Interviewer: The target is an ATP-binding cassette domain-containing protein from Alphaproteobacteria.

Target sequence: MLELNDIALKVGDFDLSANLSIAGPGVTAVIGPSGGGKSTLLSLIAGFQMPDKGRLFWNGTDITDLSPGARPVAMLFQDNNLFPHLDSLTNVALGAAPVAHPSSETKERARDALKRVGLAGLESRKPGGLSGGQQSRVALARLLLTNRPIILMDEPFSALGPSQRQEMLALIKELLPAATILMVTHDPDDARDTKQTVVISNGFVSPPRETTALFADPPAALHAYLR

Starting minibinder: MPERFFRKLNRAIRKMLKEKLRPSQIVELARFIVYKLGMGLDEEEITKLLKEFRKDQFPNVTDEEIEEIVRRAFEILSQ

The predicted pose of the binder on its target:
Amino acid sequence: MLELNDIALKVGDFDLSANLSIAGPGVTAVIGPSGGGKSTLLSLIAGFQMPDKGRLFWNGTDITDLSPGARPVAMLFQDNNLFPHLDSLTNVALGAAPVAHPSSETKERARDALKRVGLAGLESRKPGGLSGGQQSRVALARLLLTNRPIILMDEPFSALGPSQRQEMLALIKELLPAATILMVTHDPDDARDTKQTVVISNGFVSPPRETTALFADPPAALHAYLR
Amino acid sequence: MPERFFRKLNRAIRKMLKEKLRPSQIVELARFIVYKLGMGLDEEEITKLLKEFRKDQFPNVTDEEIEEIVRRAFEILSQ
Repeated sequence: MLELNDIALKVGDFDLSANLSIAGPGVTAVIGPSGGGKSTLLSLIAGFQMPDKGRLFWNGTDITDLSPGARPVAMLFQDNNLFPHLDSLTNVALGAAPVAHPSSETKERARDALKRVGLAGLESRKPGGLSGGQQSRVALARLLLTNRPIILMDEPFSALGPSQRQEMLALIKELLPAATILMVTHDPDDARDTKQTVVISNGFVSPPRETTALFADPPAALHAYLR
Repeated sequence: MPERFFRKLNRAIRKMLKEKLRPSQIVELARFIVYKLGMGLDEEEITKLLKEFRKDQFPNVTDEEIEEIVRRAFEILSQ
């Protein structure tokens, strides 16, 4: 259970407020108009931005003052953030061990993760020798090895077409079934196959609603977003 | 990407290294640090890893400059 209790944050002309709980496991979509606070919400949870007021809890433990690394959180960035001079195996191994020269045990875990994402045989490929979809799968394999219970995804797989993004979401659900996942997306079709949806508009973060019910009776804040 | 932190870090790196690195290289260095922070590395671990990484990617950047950049990143986090 991820809890945001009476969160308030002022960022320039922008005010964010959040008071909600996100139950896992499963994918919660985060949607809403551009500039409404979606990335700021992820930054608060990840610890890159401190709130002015309120507290964050994971399973009853206060995580508000923890640095990003000390939080039970891993992020999948929009651009996958692969290291172009490292091959697939070495990129993936960084998820398991924060060292430049992983042990043979860590390399075997990385090889197994690559197999799980459908990239067996591509261990020696550098990102420049991979398609966009293959690069995204390398990033997902790396994420698997972080073994964190909270996963934050900031417009994941945005370089891929809609059907490829749907395939990646299905793979995430298969490979991370126990994780509490928040996925920010600007495309409402990416949200339709998620468990719950959070709407952010003008800095106000709504409590999560069941996704099917939300799209059947959307609030006014989503009307232009959904057209 | 934690855009506010990334922008502050990118600006700090640019102030220090604009004469040594192209804008794309400054972005890459900032992304490296953001990603490693998200993986749970502390200041010492990030500094050590980045010093090894720079030998091939940013050979004109000194170890002392790497140390200062990472220190600045952690200062930004505490703001």

Designer: Every structure and every effect on binding described here comes from computation, not experiment.

Interviewer: The binder's Phe5, in helix 1, rests against the target's Phe48. Quick sanity check on F5V: predicted gain, loss, or wash?

Designer: Wash. Valine still reaches Phe48, although the binder's Val34 loses touch with the target's Phe77. A ring seems unnecessary here. The starting sequence remains the working design.

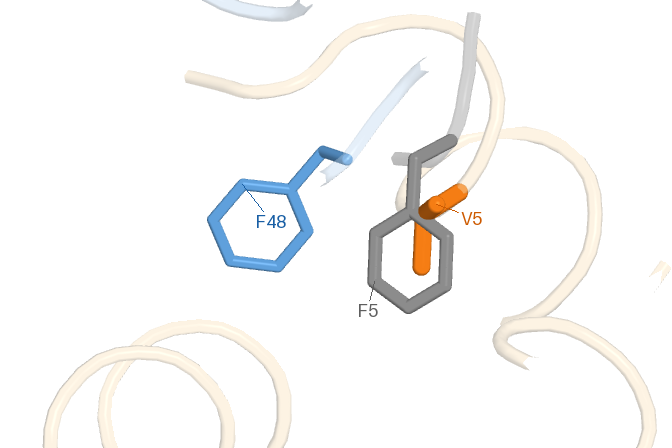
F5V beside the target's Phe48, with the old side chain gray, the new one orange and target residues blue. The close-ups each come from a single predicted structure, whose polar contacts are dashed; some don't hold up in repeat predictions, and the text doesn't count them.

Interviewer: The binder's Glu28 grazes the target's Pro84, Leu37 meets its Phe48, and Leu77 meets its Phe48 and Pro68. Would E28M/L37H/L77F be a step backward?

Designer: Yes, predicted binding worsens sharply, and all three are dropped. The binder can't be placed reliably, so there are no new contacts to read. A polar histidine or a bulkier phenylalanine might disturb the hydrophobic patch around Phe48, but no single substitution can be blamed.

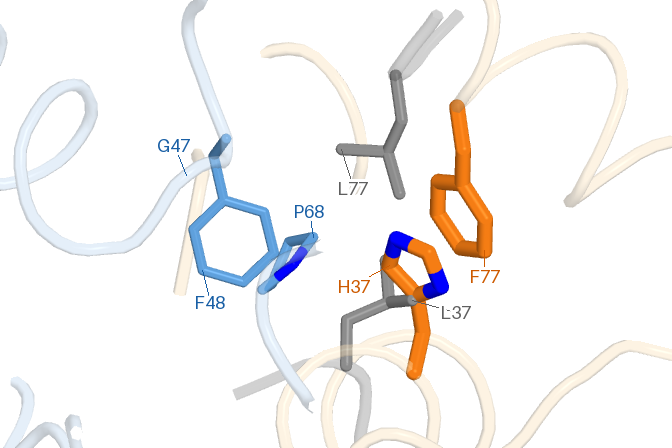
L37H and L77F with the target's Gly47, Phe48 and Pro68.

Interviewer: The binder's Phe74, in helix 4, has no consistent contact with the target. Does F74Y undermine what the working design does well?

Designer: No, it's predicted to build on it, and Tyr74 joins the working design. It brushes the target's Ser67, while the binder's Arg4 leaves the target's Val11. A hydroxyl may suit that polar neighbor, though so light a touch hardly explains the gain.

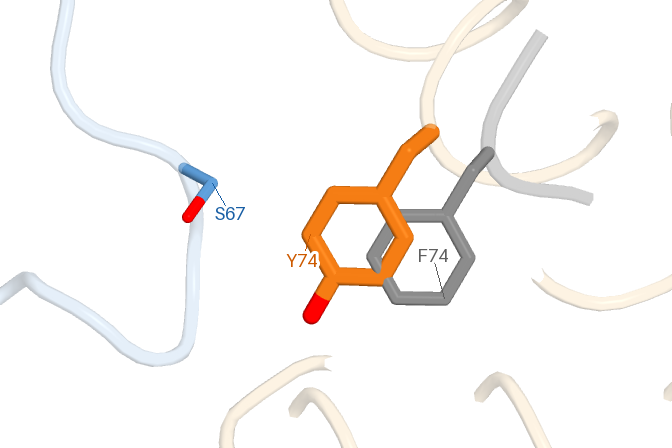
F74Y near the target's Ser67.

Interviewer: Also in helix 4, the binder's Leu77 sits against the target's Phe48 and Pro68. Does L77W compromise recognition?

Designer: Yes, modelled recognition suffers, so leucine stays. Tryptophan keeps those partners, adds the target's Met50, Asp65, Leu66 and Ser67, and hydrogen-bonds to its Gly47 backbone. Elsewhere, though, the binder's Met1 loses a backbone hydrogen bond to the target's Asp154, and Val34 loses the target's Phe77. The large ring may shift the binder, costing more than it gains.

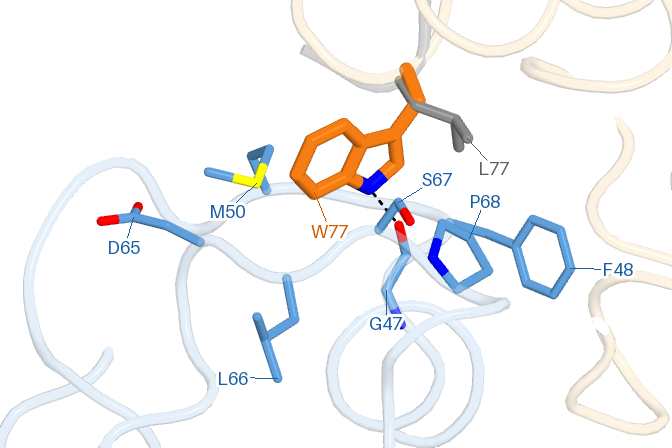
L77W among the target's Gly47, Phe48, Met50, Asp65, Leu66, Ser67 and Pro68.

Interviewer: The binder's Phe53, in helix 3, lies against the target's Phe83 and His85. What's your best estimate for F53L: does it strengthen, weaken or preserve binding?

Designer: Preserves it, by this estimate. Leucine only skims His85 and no longer engages Phe83, yet that costs nothing evident, perhaps because other binder residues also cover Phe83. The working design keeps phenylalanine.

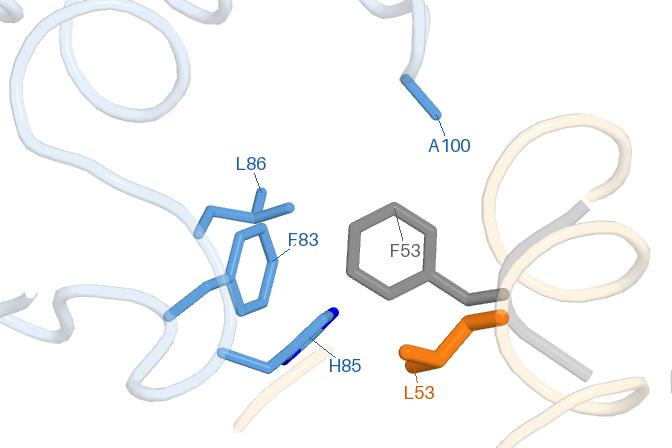
F53L with the target's Phe83, His85, Leu86 and Ala100.

Interviewer: The binder's Glu45, in the same helix, leans on the target's Pro98. Is E45M a gain, a loss, or a wash?

Designer: A predicted wash, so it isn't adopted. Methionine meets Pro98 too. The contact probably uses the side chain's hydrocarbon stem, which both residues offer.

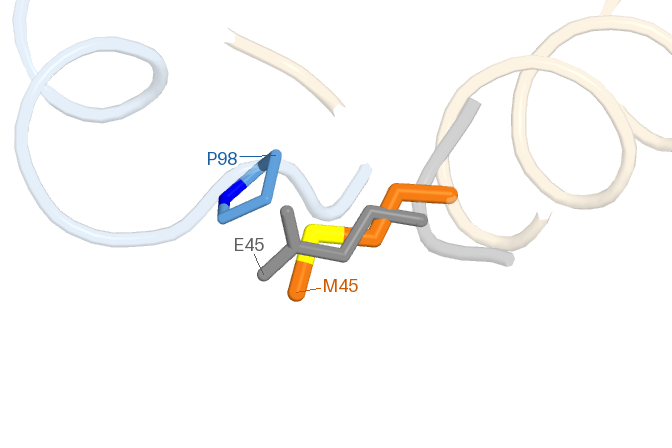
E45M beside the target's Pro98.

Interviewer: The binder's Arg4 lightly touches the target's Lys10 and Gln49, Leu37 meets its Phe48 and Pro68, and Leu49 meets its Pro98 and Val99. Would R4K/L37N/L49F set the binder back?

Designer: Yes, computed binding worsens, and none is kept. Lys4 grazes only Gln49, Asn37 keeps leucine's partners, and Phe49 adds the target's Leu94 and Ala100. The binder's Met1 loses its backbone bond to the target's Asp154. A polar amide against hydrophobic surface is a plausible cost, but the three effects can't be separated.

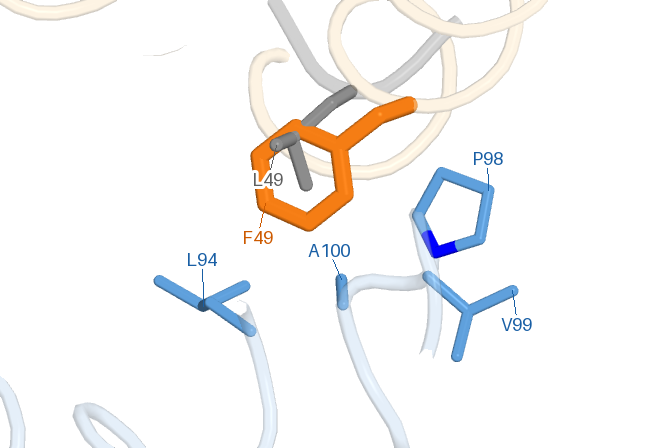
L49F with the target's Leu94, Pro98, Val99 and Ala100.

Interviewer: The binder's Glu52, in helix 3, hydrogen-bonds to the backbone of the target's Ala100. Does E52L undercut the working design?

Designer: No, it keeps pace in the prediction. Leucine can't make that bond and just brushes Ala100, so the bond appears dispensable, perhaps because water competes for it. Glutamate stays.

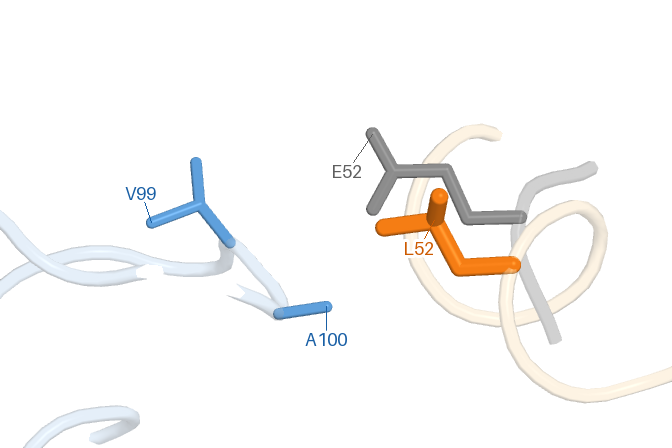
E52L near the target's Val99 and Ala100.

Interviewer: The binder's Leu41, in the loop after helix 2, rests on the target's Pro98. Does L41S compromise recognition?

Designer: No, predicted recognition is essentially unaffected. Serine scarcely reaches Pro98, and contacts along helix 2 shuffle: the binder's Glu28 gains the target's Pro84, Arg31 gains its Asn81, and Tyr35 trades its Phe77 and Asn81 for Phe83. These and other shifts may cancel out. The working design is unchanged.

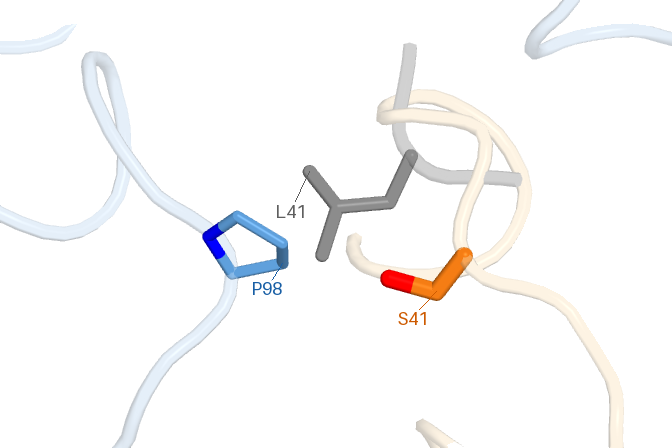
L41S beside the target's Pro98.

Interviewer: The binder's Lys36, in helix 2, lies against the target's Phe83. Would you estimate that K36V strengthens, weakens or preserves binding?

Designer: Strengthens it greatly, by this estimate, and Val36 enters the working design. Valine still meets Phe83. The binder's Phe32 gains the target's Pro84 and His85, and Tyr35 gains its Asp79, although Leu49 slips off its Pro98. Removing a long, charged side chain from beside an aromatic ring probably lets the helix settle more snugly.

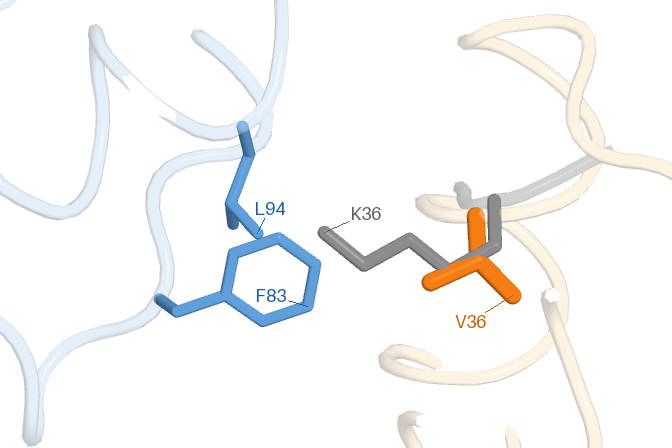
K36V with the target's Phe83 and Leu94.

Interviewer: With Val36 in place, the binder's Glu45 still touches the target's Pro98. Gain, loss, or wash for E45M now?

Designer: A predicted loss, so glutamate stays. Methionine holds Pro98, but the binder's Tyr35 loses the target's Leu82, and Leu49 loses its Ala100. Since this substitution was neutral earlier, its effect seems to depend on how the rest of the binder sits. The local contact doesn't explain it.

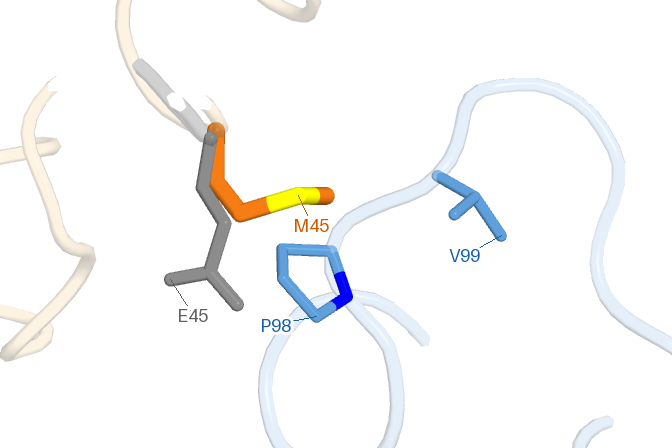
E45M with the target's Pro98 and Val99.

Interviewer: The binder's Val36 meets the target's Phe83, Phe53 meets its Phe83, His85 and Leu86, and Glu65, in helix 4, makes no steady contact. Would V36A/F53W/E65D be a step backward?

Designer: No, a predicted step forward, and all three join the working design. Ala36 only skims Phe83, Trp53 extends to the target's Leu94, and Asp65 stays clear. The binder's Leu49 regains the target's Pro98 and Glu52 hydrogen-bonds to its His101, while Arg31 loses a salt bridge to its Asp79. Alanine may make room for the bigger ring, but no substitution can be credited individually.

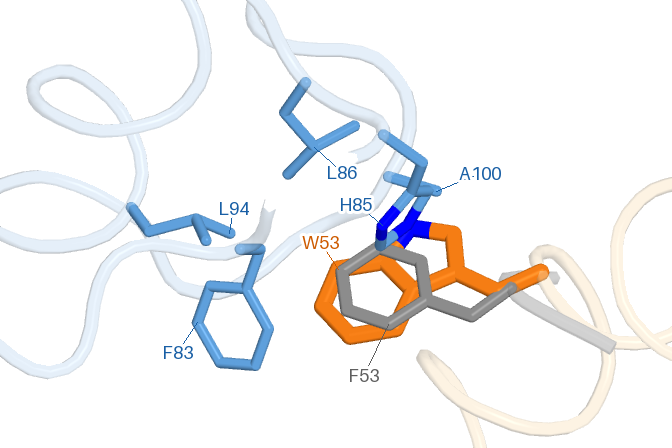
F53W among the target's Phe83, His85, Leu86, Leu94 and Ala100.

Interviewer: The binder's Tyr35, in helix 2, contacts the target's Phe77, Asn81, Leu82 and Phe83, and both touches and hydrogen-bonds to its Asp79. Does Y35W undermine the working design?

Designer: Yes, badly, according to the prediction, so tyrosine stays. Tryptophan touches the same residues but loses the hydrogen bond. The binder's Arg31 recovers its salt bridge to Asp79 and Val34 gains the target's Phe48, without making up the loss. This site probably needs tyrosine's hydroxyl, its slimmer shape, or both.

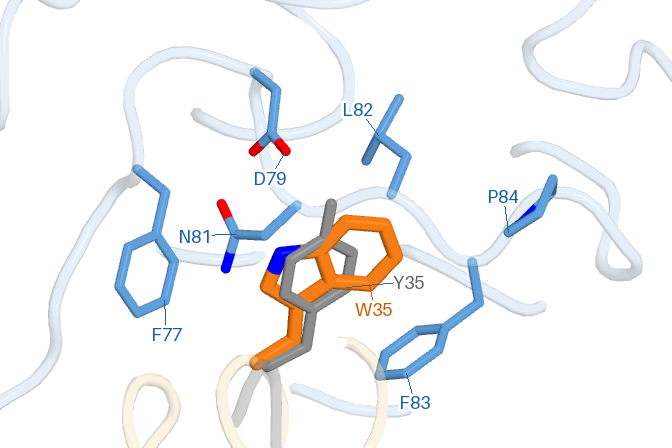
Y35W among the target's Phe77, Asp79, Asn81, Leu82, Phe83 and Pro84.

Interviewer: The binder's N-terminal Met1 has faint contact with the target's Phe77, Asp79 and Asp154. Does M1Q compromise recognition?

Designer: No, modelled recognition is about the same. Glutamine settles against Phe77, but a chain end is often mobile and may contribute little. Methionine stays.

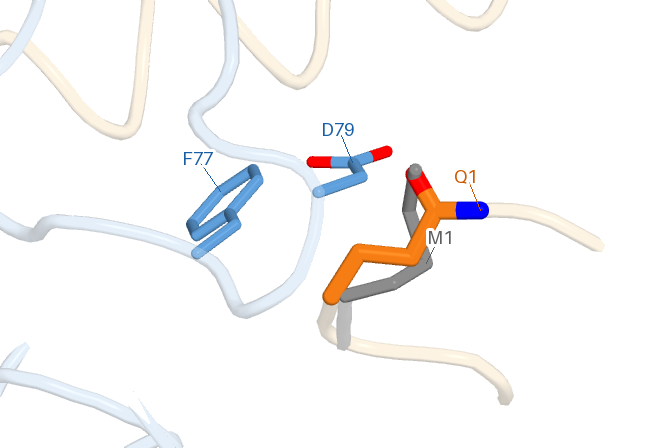
M1Q near the target's Phe77 and Asp79.

Interviewer: The binder's Phe5 still rests against the target's Phe48. By your estimate, does F5Y strengthen, weaken or preserve binding?

Designer: It's expected to preserve it, and isn't adopted. Tyrosine keeps the contact, and the binder's Val34 also reaches Phe48. Together with the valine result, that suggests a tolerant position.

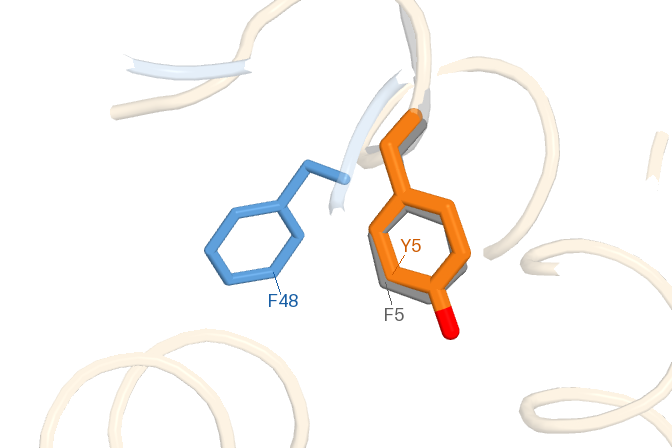
F5Y beside the target's Phe48.

Interviewer: Which design comes out best overall?

Designer: The one carrying K36A/F53W/E65D/F74Y relative to the start. Its predicted binding is far better, and its interface is modelled with confidence.

Final sequence: MPERFFRKLNRAIRKMLKEKLRPSQIVELARFIVYALGMGLDEEEITKLLKEWRKDQFPNVTDEDIEEIVRRAYEILSQ

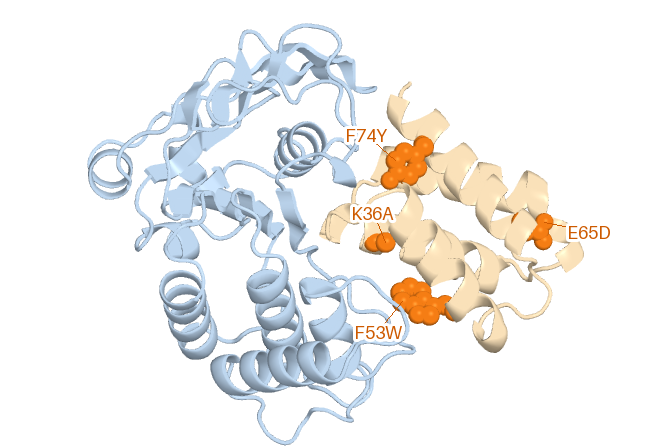
The whole final complex, with the target pale blue, the binder pale orange and side chains that differ from the start as orange spheres.

Interviewer: What does this target want from a binder?

Designer: The predictions favor mostly hydrophobic coverage with a well-placed polar anchor. The binder's Tyr35 supplies that anchor, lying along the target's loop from Phe77 to Phe83 and bonding to its Asp79. The target's Phe83 and His85 are covered by the binder's Phe32 and Trp53, with a small, uncharged residue preferred to lysine at binder position 36. Tryptophan's advantage at 53 is seen only in combination.

The target's Phe48 and Pro68 appear to suit leucines at binder positions 37 and 77, though 37 never changes alone. Tyrosine is favored at 74, beside the target's Ser67. The binder's Met39 and Leu49 cover the target's Leu94, and the backbone at Gly38 and Gly40 bonds to its Met75 and Arg148, though none of these is probed in isolation.

Binder positions 1, 5, 41 and 52 tolerate the replacements tried. The predictions argue against tryptophan at 35 or 77, against methionine at 45 once Val36 is present, and against the combinations that put a polar residue at 37.